The target was a winged helix-turn-helix transcriptional regulator.

Target sequence: MNVYILYMEADRSIFVETFGGAPYVRVLDFLLTFRDFDYSKSQVAKEAGVARATIEKIWKTLLNKGFIAKTRIIGRATMYKLNTKNPEIKALLELDFKISQAKTEEAFNKDKQKILA

Starting nanobody, numbered sequentially along its chain: QVQLQESGGGLVQAGGSLRLSCTASGRTSGLRSMGWFRQAPGKDREFVAAIMADIDFSDNAGSVKGRFTISRDNAKNTVYLQMNSLKPEDTAVYYCAALSRERRRSYNALYYWGQGTQVTVSS

The two are predicted to dock like this:
């Protein structure tokens, strides 16, 4: 029996596709998606494709809203993690989860799947 | 890269119960959620229930809320769908699905599907 794999080839995630690809949304998308680990500000800027000047403003906003929290210091780098105890972050995680389910239904019923060997 | 194996389908009378299982194998470290979709003859595939891999949150379709419960055992990479108070309308092929987010493909989402297991509810 062949296993079918639904693969959405896009430059952007479902979250970014839904809300647009502004730098703030791209940073949030990375943190929501890869939330198991902590990161430095520089690491997140690189992963989200965001310039250094732009990440400075975004980082202040994330800290002020309580969306990220300091975890530890490694050398000169301060490490941060998504604050999954924050009610707004919980709501965003639940939203991303639900829109992914809706897009899965849509993709399968429109036969937009790709088979990966 | 991820294989899904369903089990637990079968024939049951209305009002009865079944428990479906789905085990993931292969590269499971990127899995974010697992769940169940179903497809009745002549109908579109529809969402039934899903559970997040790392956050204590699950969601059920309105039509099965209160009757079906999804749960997980992360040590076994397995999710379960406990189906109670079954109705003839629940008759369908039930597909396990898993969502993976792989960094290699830059924020791309990968959905894996099992082969499906038949659930038939007789009146």
């Amino acid at each position: 029996m062949n296993v079918y794999i639904l693969y959405m080839e896009a430059d952007r995630s479902i979250f970014v596709e839904t809300f647009g690809g502004a730098p703030y949304v791209r940073v949030l998308d990375f943190l929501l998606t890869f939330r198991d680990f902590d990161y430095s500000k520089s690491q997140v800027a690189k992963e989200a494709g965001v310039a250094r000047a732009t990440i400075e403003k975004i980082w202040k906003t994330l800290l002020n809203k309580g969306f990220i929290a300091k975890t530890r210091i490694i050398g000169r780098a301060t490490m941060y993690k998504l604050n999954t105890k924050n009610p707004e972050i919980k709501a965003l995680l639940e939203l991303d989860f639900k829109i992914s389910q809706a897009k899965t239904e849509e993709a399968f019923n429109k036969d937009k799947q790709k088979i990966l060997a | 890269q991820v294989q899904l194996q369903e089990s637990g389908g079968g024939l049951v009378q209305a009002g009865g119960s079944l428990r479906l299982s789905c085990t993931a194998s292969g590269r499971t470290s990127g899995l974010r959620s697992m769940g169940w979709f179903r497809q009745a003859p002549g109908k579109d595939r529809e969402f039934v229930a899903a559970i997040m891999a790392d956050i204590d949150f699950s969601d059920n379709a309105g039509s099965v809320k209160g009757r079906f419960t999804i749960s997980r055992d992360n040590a076994k990479n397995t999710v379960y769908l406990q189906m109670n108070s079954l109705k003839p309308e629940d008759t369908a092929v039930y597909y396990c699905a898993a969502l993976s987010r792989e960094r290699r493909r830059s924020y791309n989402a990968l959905y894996y599907w099992g082969q499906g297991t038949q659930v038939t509810v007789s009146s």

All structures and outcomes here were computed, and none was confirmed by experiment.

## Mutant 1

Alanine 50 to valine with arginine 101 to glutamate was predicted to be strongly affinity-reducing. Binder Ala50 in CDR2 had rested against target Phe97, and Arg101 in CDR3 had hydrogen-bonded to target Thr33. No reliable pose emerged. Valine may have crowded Phe97, or nearby target aspartates may have repelled the glutamate.

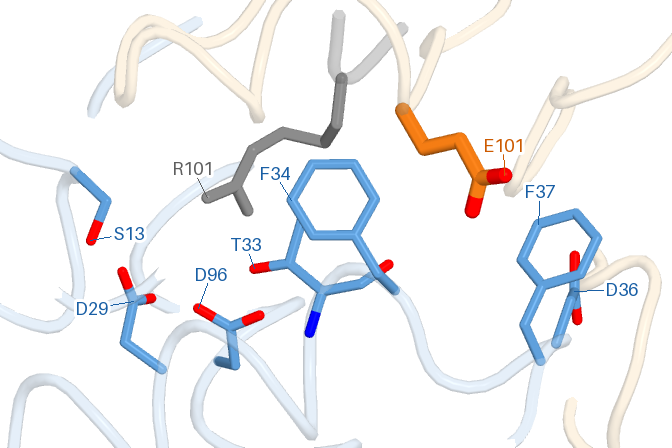
Arginine 101 to glutamate near target Asp29, Thr33 and Asp96, with the old side chain gray, the new one orange and target residues blue. Throughout, dashed lines are the polar contacts of just the one model drawn; the text goes by what most predictions agree on, which may be fewer bonds.

## Mutant 2

Taken together, phenylalanine 57 to tyrosine and arginine 105 to asparagine appeared binding-neutral in the model. In CDR2, Tyr57 still lay against target Glu94 and Phe97 but left Lys98. In CDR3, Asn105 gave up arginine's hydrogen bond to target Tyr7. New packing by binder Ile55 and Tyr107 may have compensated.

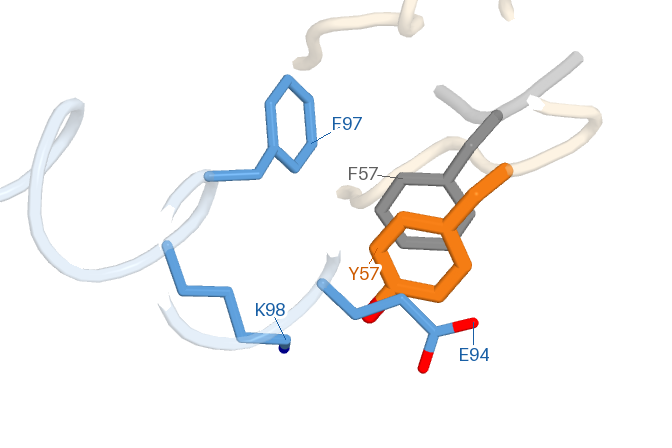
Phenylalanine 57 to tyrosine beside target Glu94, Phe97 and Lys98.

## Mutant 3

Phenylalanine 57 to lysine with arginine 103 to tyrosine sent predicted binding sharply downward. The model could not place this binder with confidence. Lysine put a positive charge where a ring had touched target Phe97 and Lys98, while tyrosine in CDR3 could not preserve the salt bridge to target Glu47. Either could have been responsible.

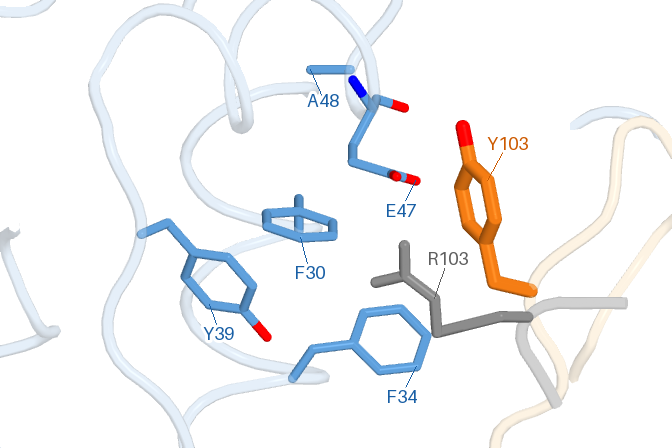
Arginine 103 to tyrosine, laid onto the earlier pose, near target Phe34 and Glu47.

## Mutant 4

Against the best design so far, phenylalanine 57 to histidine with arginine 101 to lysine was a predicted loss. His57 kept target Glu94 and Phe97 but not Lys98. Lys101 traded the hydrogen bond to target Thr33 for a salt bridge with Asp96, and binder Tyr111 lost its hydrogen bond to target Thr104. The more polar histidine may have covered Phe97 less favorably.

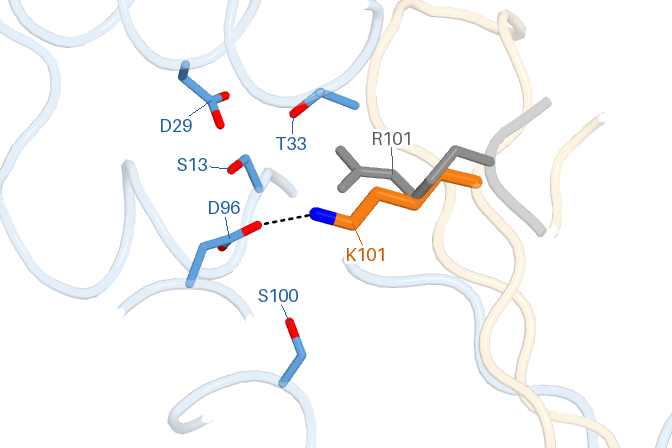
Arginine 101 to lysine near target Thr33 and Asp96.

## Mutant 5

Isoleucine 51 to leucine with leucine 99 to glutamine left predicted binding about the same. Before and after, binder position 51 in CDR2 only grazed target Phe97, and position 99 in CDR3 only grazed target Ser100, which probably explained the tolerance. Binder Arg101 lost its hydrogen bond to target Thr33 without evident cost.

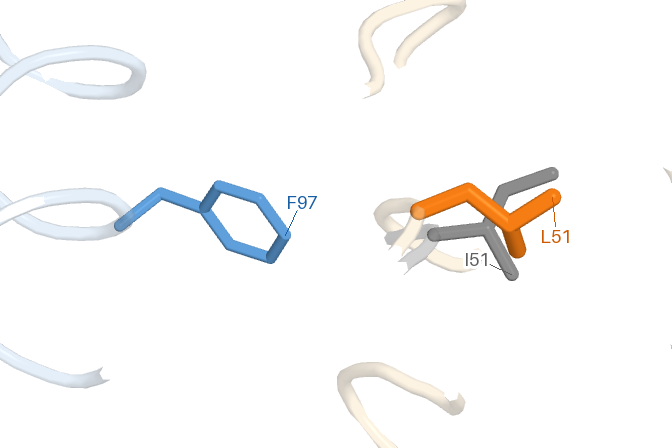
Isoleucine 51 to leucine near target Phe97.

## Mutant 6

Phenylalanine 57 to isoleucine with arginine 101 to lysine was classed as affinity-enhancing in the prediction, and both were carried forward. Ile57 contacted target Leu93 and Glu94 instead of the Glu94, Phe97 and Lys98 trio, while Lys101 stayed against Thr33 without a hydrogen bond. Binder Met52 also reached target Leu93, and Ile55 met Arg35 and Thr84.

Mutant 4 had the same lysine, so isoleucine was clearly preferred to histidine at 57, plausibly because an aliphatic side chain suited the hydrophobic surface around Leu93.

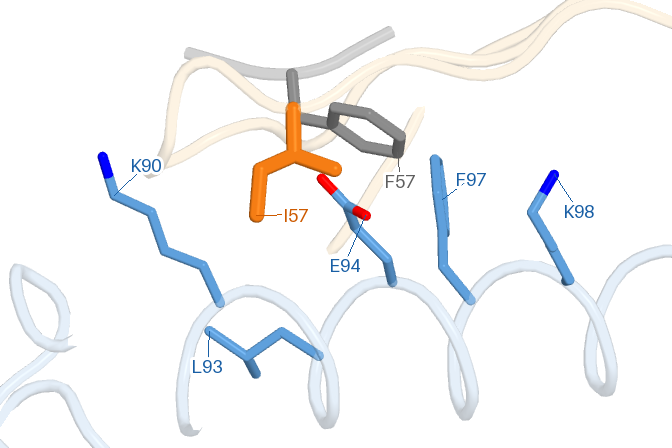
Phenylalanine 57 to isoleucine beside target Leu93, Glu94 and Phe97.

## Mutant 7

Together, isoleucine 55 to alanine and serine 106 to asparagine appeared to strongly disfavor modelled binding. No dependable pose was found. Binder Ile55 in CDR2 had leaned on target Arg35 and Thr84, whereas Ser106 in CDR3 had only brushed Asp11 and Arg12. Lost bulk at 55 was the likelier cause, though it was not isolated.

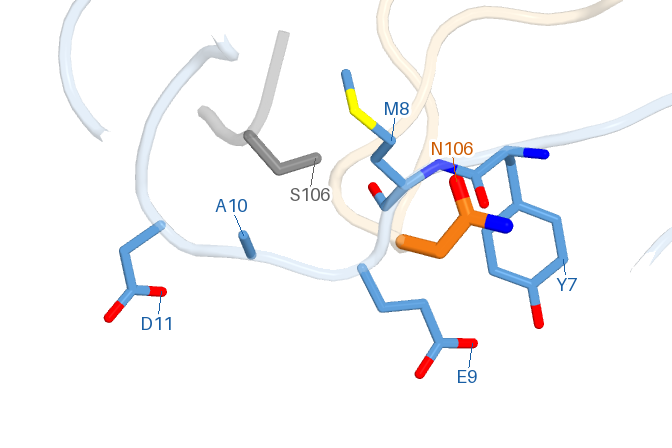
Serine 106 to asparagine, laid onto the earlier pose, near target Tyr7 through Asp11.

## Mutant 8

Leucine 99 to methionine with leucine 110 to tyrosine moved predicted binding upward, and both joined the best design so far. The pose shifted. Met99 reached target Phe97, where leucine had made no lasting contact. In CDR3, Leu110 had touched target Ile5, but Tyr110 lay against Gln101 and Thr104 and hydrogen-bonded to Gln101. A ring bearing a hydroxyl seemed well matched to this partly polar helix surface.

Binder Lys101 also gained a salt bridge with target Asp36, while framework Phe37 and Arg45 lost contacts with target Glu105 and Asn109, respectively.

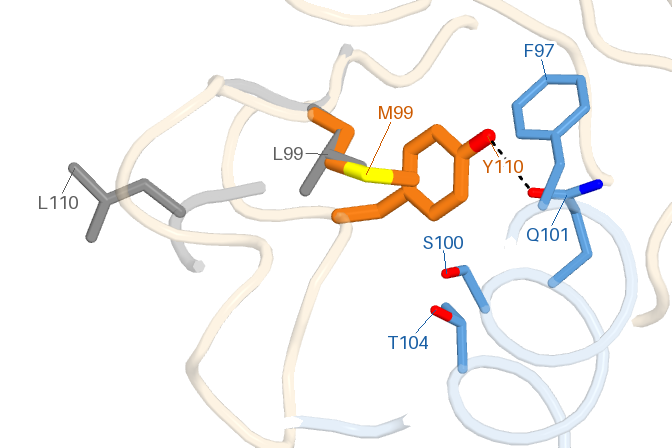
Leucine 110 to tyrosine and leucine 99 to methionine, with the old binder laid onto the new pose, near target Phe97, Gln101 and Thr104.

## Mutant 9

The predicted outcome for isoleucine 51 to leucine with tyrosine 110 to lysine was a large loss. Binder position 51 remained marginal, but Lys110 held neither target Gln101 nor Thr104. The pose moved, and the salt bridge from binder Lys101 to target Asp36 disappeared. Since Leu51 had been tolerated in mutant 5, replacing the tyrosine probably did the damage.

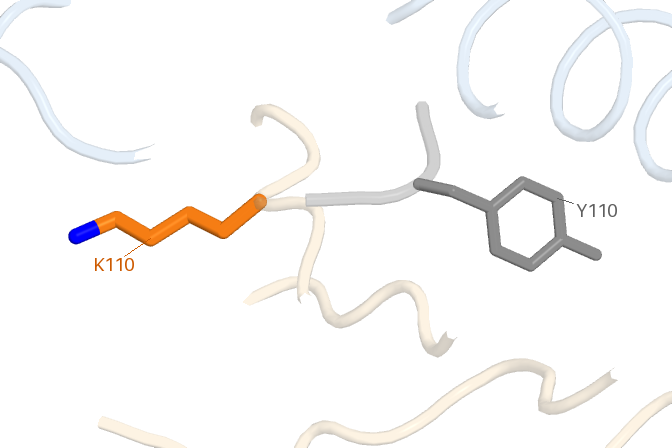
Tyrosine 110 to lysine, with the old binder laid onto the new pose and no target residue close enough to draw.

## Mutant 10

Aspartate 54 to asparagine with arginine 104 to valine decreased predicted binding. In CDR2, Asn54 escaped the like charge of target Asp36 and hydrogen-bonded to it, but forfeited the salt bridge with Arg35. In CDR3, Val104 formed a backbone hydrogen bond with target Ser13, which arginine had hardly reached. Binder Ile55 also left target Arg35, so losing the hold on that arginine may have outweighed the new bonds.

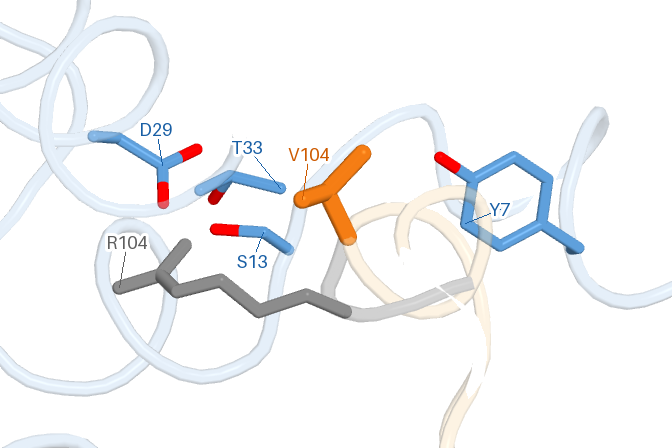
Arginine 104 to valine, with the old binder laid onto the new pose, near target Ser13 and Asp29.

## Mutant 11

Serine 33 to alanine with methionine 99 to asparagine was predicted to be affinity-neutral. In CDR1, Ala33 touched target Phe97 as serine had. Asn99 let go of Phe97, while binder Ala109 and Tyr110 picked up target Ser100. Methionine thus looked dispensable, suggesting that Tyr110 had mattered more in mutant 8.

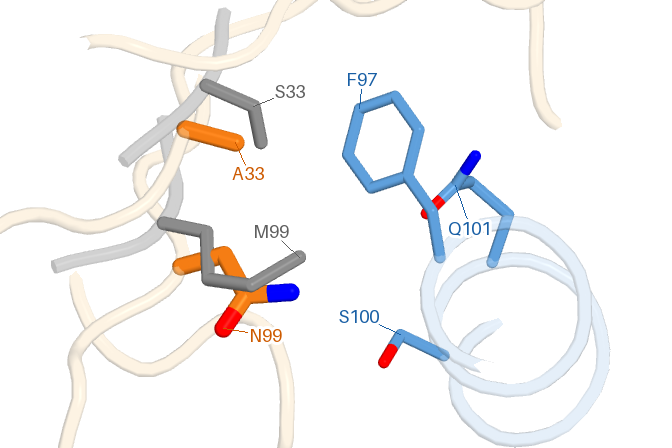
Methionine 99 to asparagine and serine 33 to alanine near target Phe97, Ser100 and Gln101.

## Mutant 12

As a pair, alanine 50 to serine and aspartate 54 to glutamate appeared to disfavor binding heavily in the model. The complex had no credible pose. Serine added a hydroxyl where binder Ala50 had fitted against target Phe97 and Gln101. Glutamate kept the charge at 54, but its extra length may have misaligned it with target Arg35 or brought it nearer Asp36.

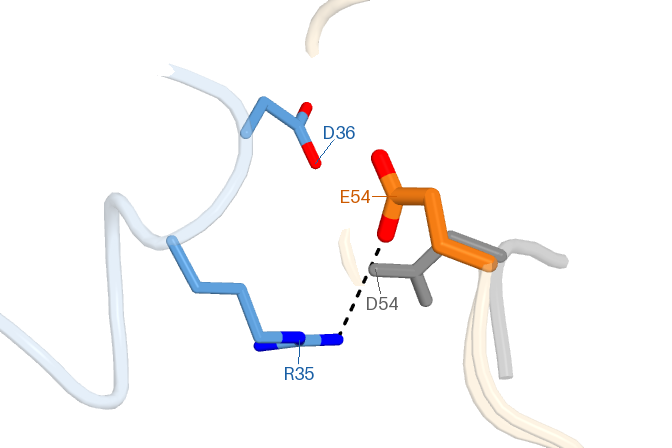
Aspartate 54 to glutamate beside target Arg35 and Asp36.

## Mutant 13

For serine 106 to methionine with tyrosine 110 to asparagine, the direction of predicted binding was downward. Binder position 106 stayed peripheral, skimming target Arg12 instead of Ile14. Asn110 lost tyrosine's contacts with target Gln101 and Thr104. Although able to hydrogen-bond, asparagine was presumably too short to reach them.

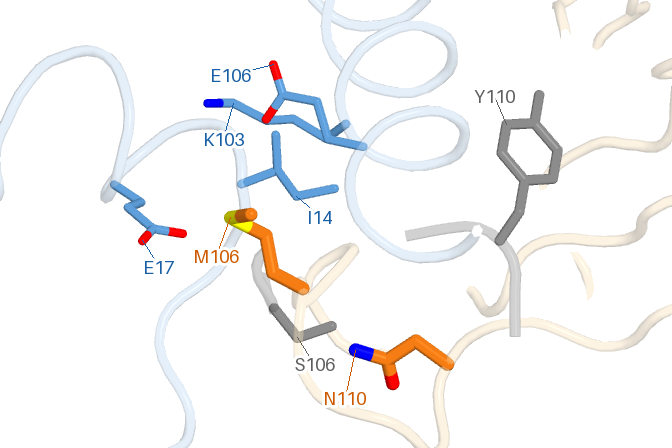
Serine 106 to methionine and tyrosine 110 to asparagine, with the old binder laid onto the new pose, near target Ile14 and Lys103.

## Mutant 14

Aspartate 54 to tyrosine with serine 106 to tryptophan was a large predicted loss relative to the best design so far. Neither new ring found a stable partner, and the pose changed. Two salt bridges vanished, from binder Asp54 to target Arg35 and from binder Lys101 to target Asp36. Those losses offered an explanation, though tryptophan's bulk could also have displaced CDR3.

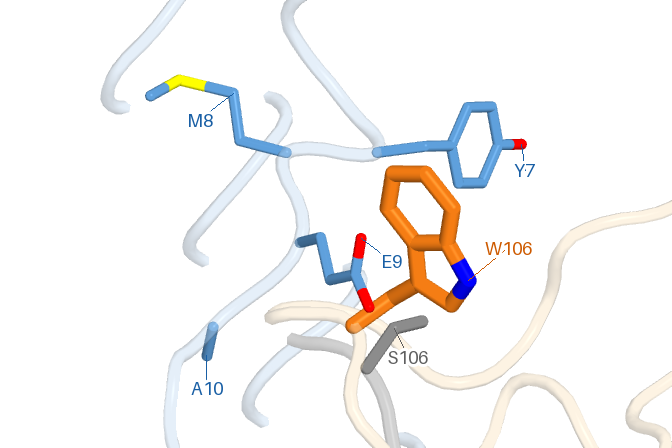
Serine 106 to tryptophan near target Tyr7 through Ala10.

## Mutant 15

Tyrosine 107 to proline with tyrosine 110 to serine lowered predicted binding. In CDR3, Tyr107 had made only glancing contact with target Lys103, and proline made no consistent contact. The pose shifted, and Ser110 engaged neither target Gln101 nor Thr104. A hydroxyl without the ring seemed insufficient, although proline may also have distorted the loop.

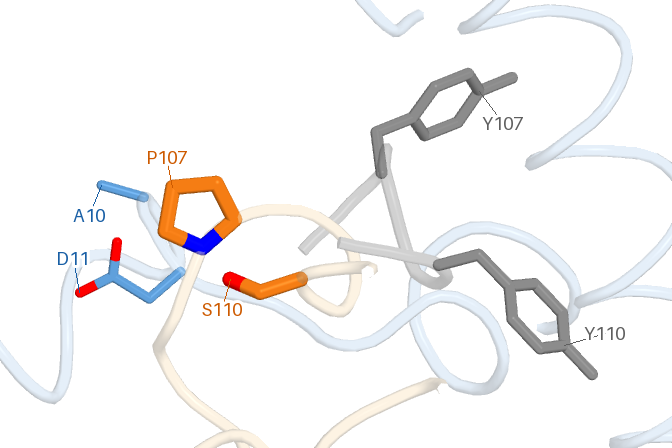
Tyrosine 107 to proline and tyrosine 110 to serine, with the old binder laid onto the new pose, near target Ala10 and Asp11.

## Mutant 16

Serine 33 to histidine with arginine 105 to tyrosine was predicted to be affinity-reducing. His33 still touched target Phe97, and position 105 remained at the fringe of target Asp11 and Arg12. Binder Arg32 exchanged its hydrogen bond to the target Thr33 backbone for a salt bridge with Asp96, but it had done so in the neutral mutant 11 too. The contacts did not explain the decline.

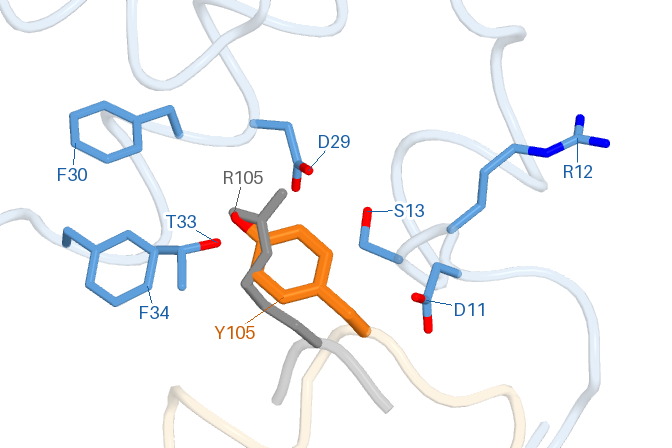
Arginine 105 to tyrosine near target Asp11, Arg12 and Ser13.

## Mutant 17

In combination, glycine 30 to serine and methionine 52 to isoleucine appeared to strongly disfavor predicted binding. Position 30 in CDR1 had no persistent target contact either way. In CDR2, Ile52 retained target Phe97 but lost Leu93. The pose moved, separating binder Ser33 from target Phe97 and binder Ile55 from target Arg35. Branched isoleucine may have lacked methionine's reach, or losing glycine may have constrained CDR1.

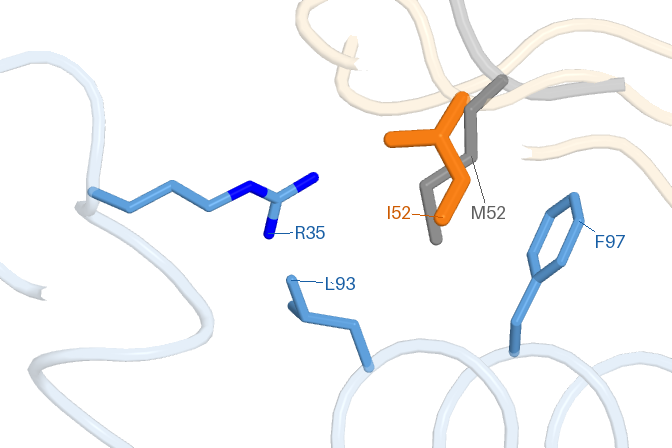
Methionine 52 to isoleucine near target Arg35, Leu93 and Phe97.

## The final design and the target's preferences

Mutant 8 was the best overall, carrying phenylalanine 57 to isoleucine, leucine 99 to methionine, arginine 101 to lysine and leucine 110 to tyrosine. Its predicted binding was far better than the starting nanobody's, with moderate confidence in the interface.

Final sequence: QVQLQESGGGLVQAGGSLRLSCTASGRTSGLRSMGWFRQAPGKDREFVAAIMADIDISDNAGSVKGRFTISRDNAKNTVYLQMNSLKPEDTAVYYCAAMSKERRRSYNAYYYWGQGTQVTVSS

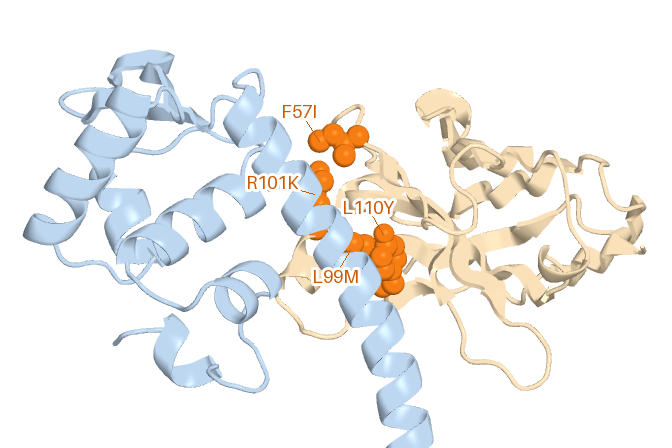
The final complex, with the target pale blue, the binder pale orange and side chains that differ from the start as orange spheres.

The predictions favored hydrophobic cover for target Leu93 and Phe97, supplied by a small alanine at binder position 50, a flexible methionine at 52 and isoleucine at 57. At 110 they favored tyrosine, which both packed and hydrogen-bonded at target Gln101. Binder Asp59 paired with target Lys98, and framework Phe37, Arg45, Phe47 and Trp113 covered the helix from Gln101 to Phe108, though these went untested.

At the target's Arg35 and Asp36 loop, the predictions favored complementary charges, binder Asp54 and Lys101, with Ile55 packed alongside. Binder position 99 tolerated polar substitutions.

Because substitutions came in pairs, the warnings remained inferences. The predictions argued against lysine or small polar residues at binder position 110, histidine or lysine at 57, an acid at 101, shrinking Ile55, and replacing Ala50, Met52 or Asp54.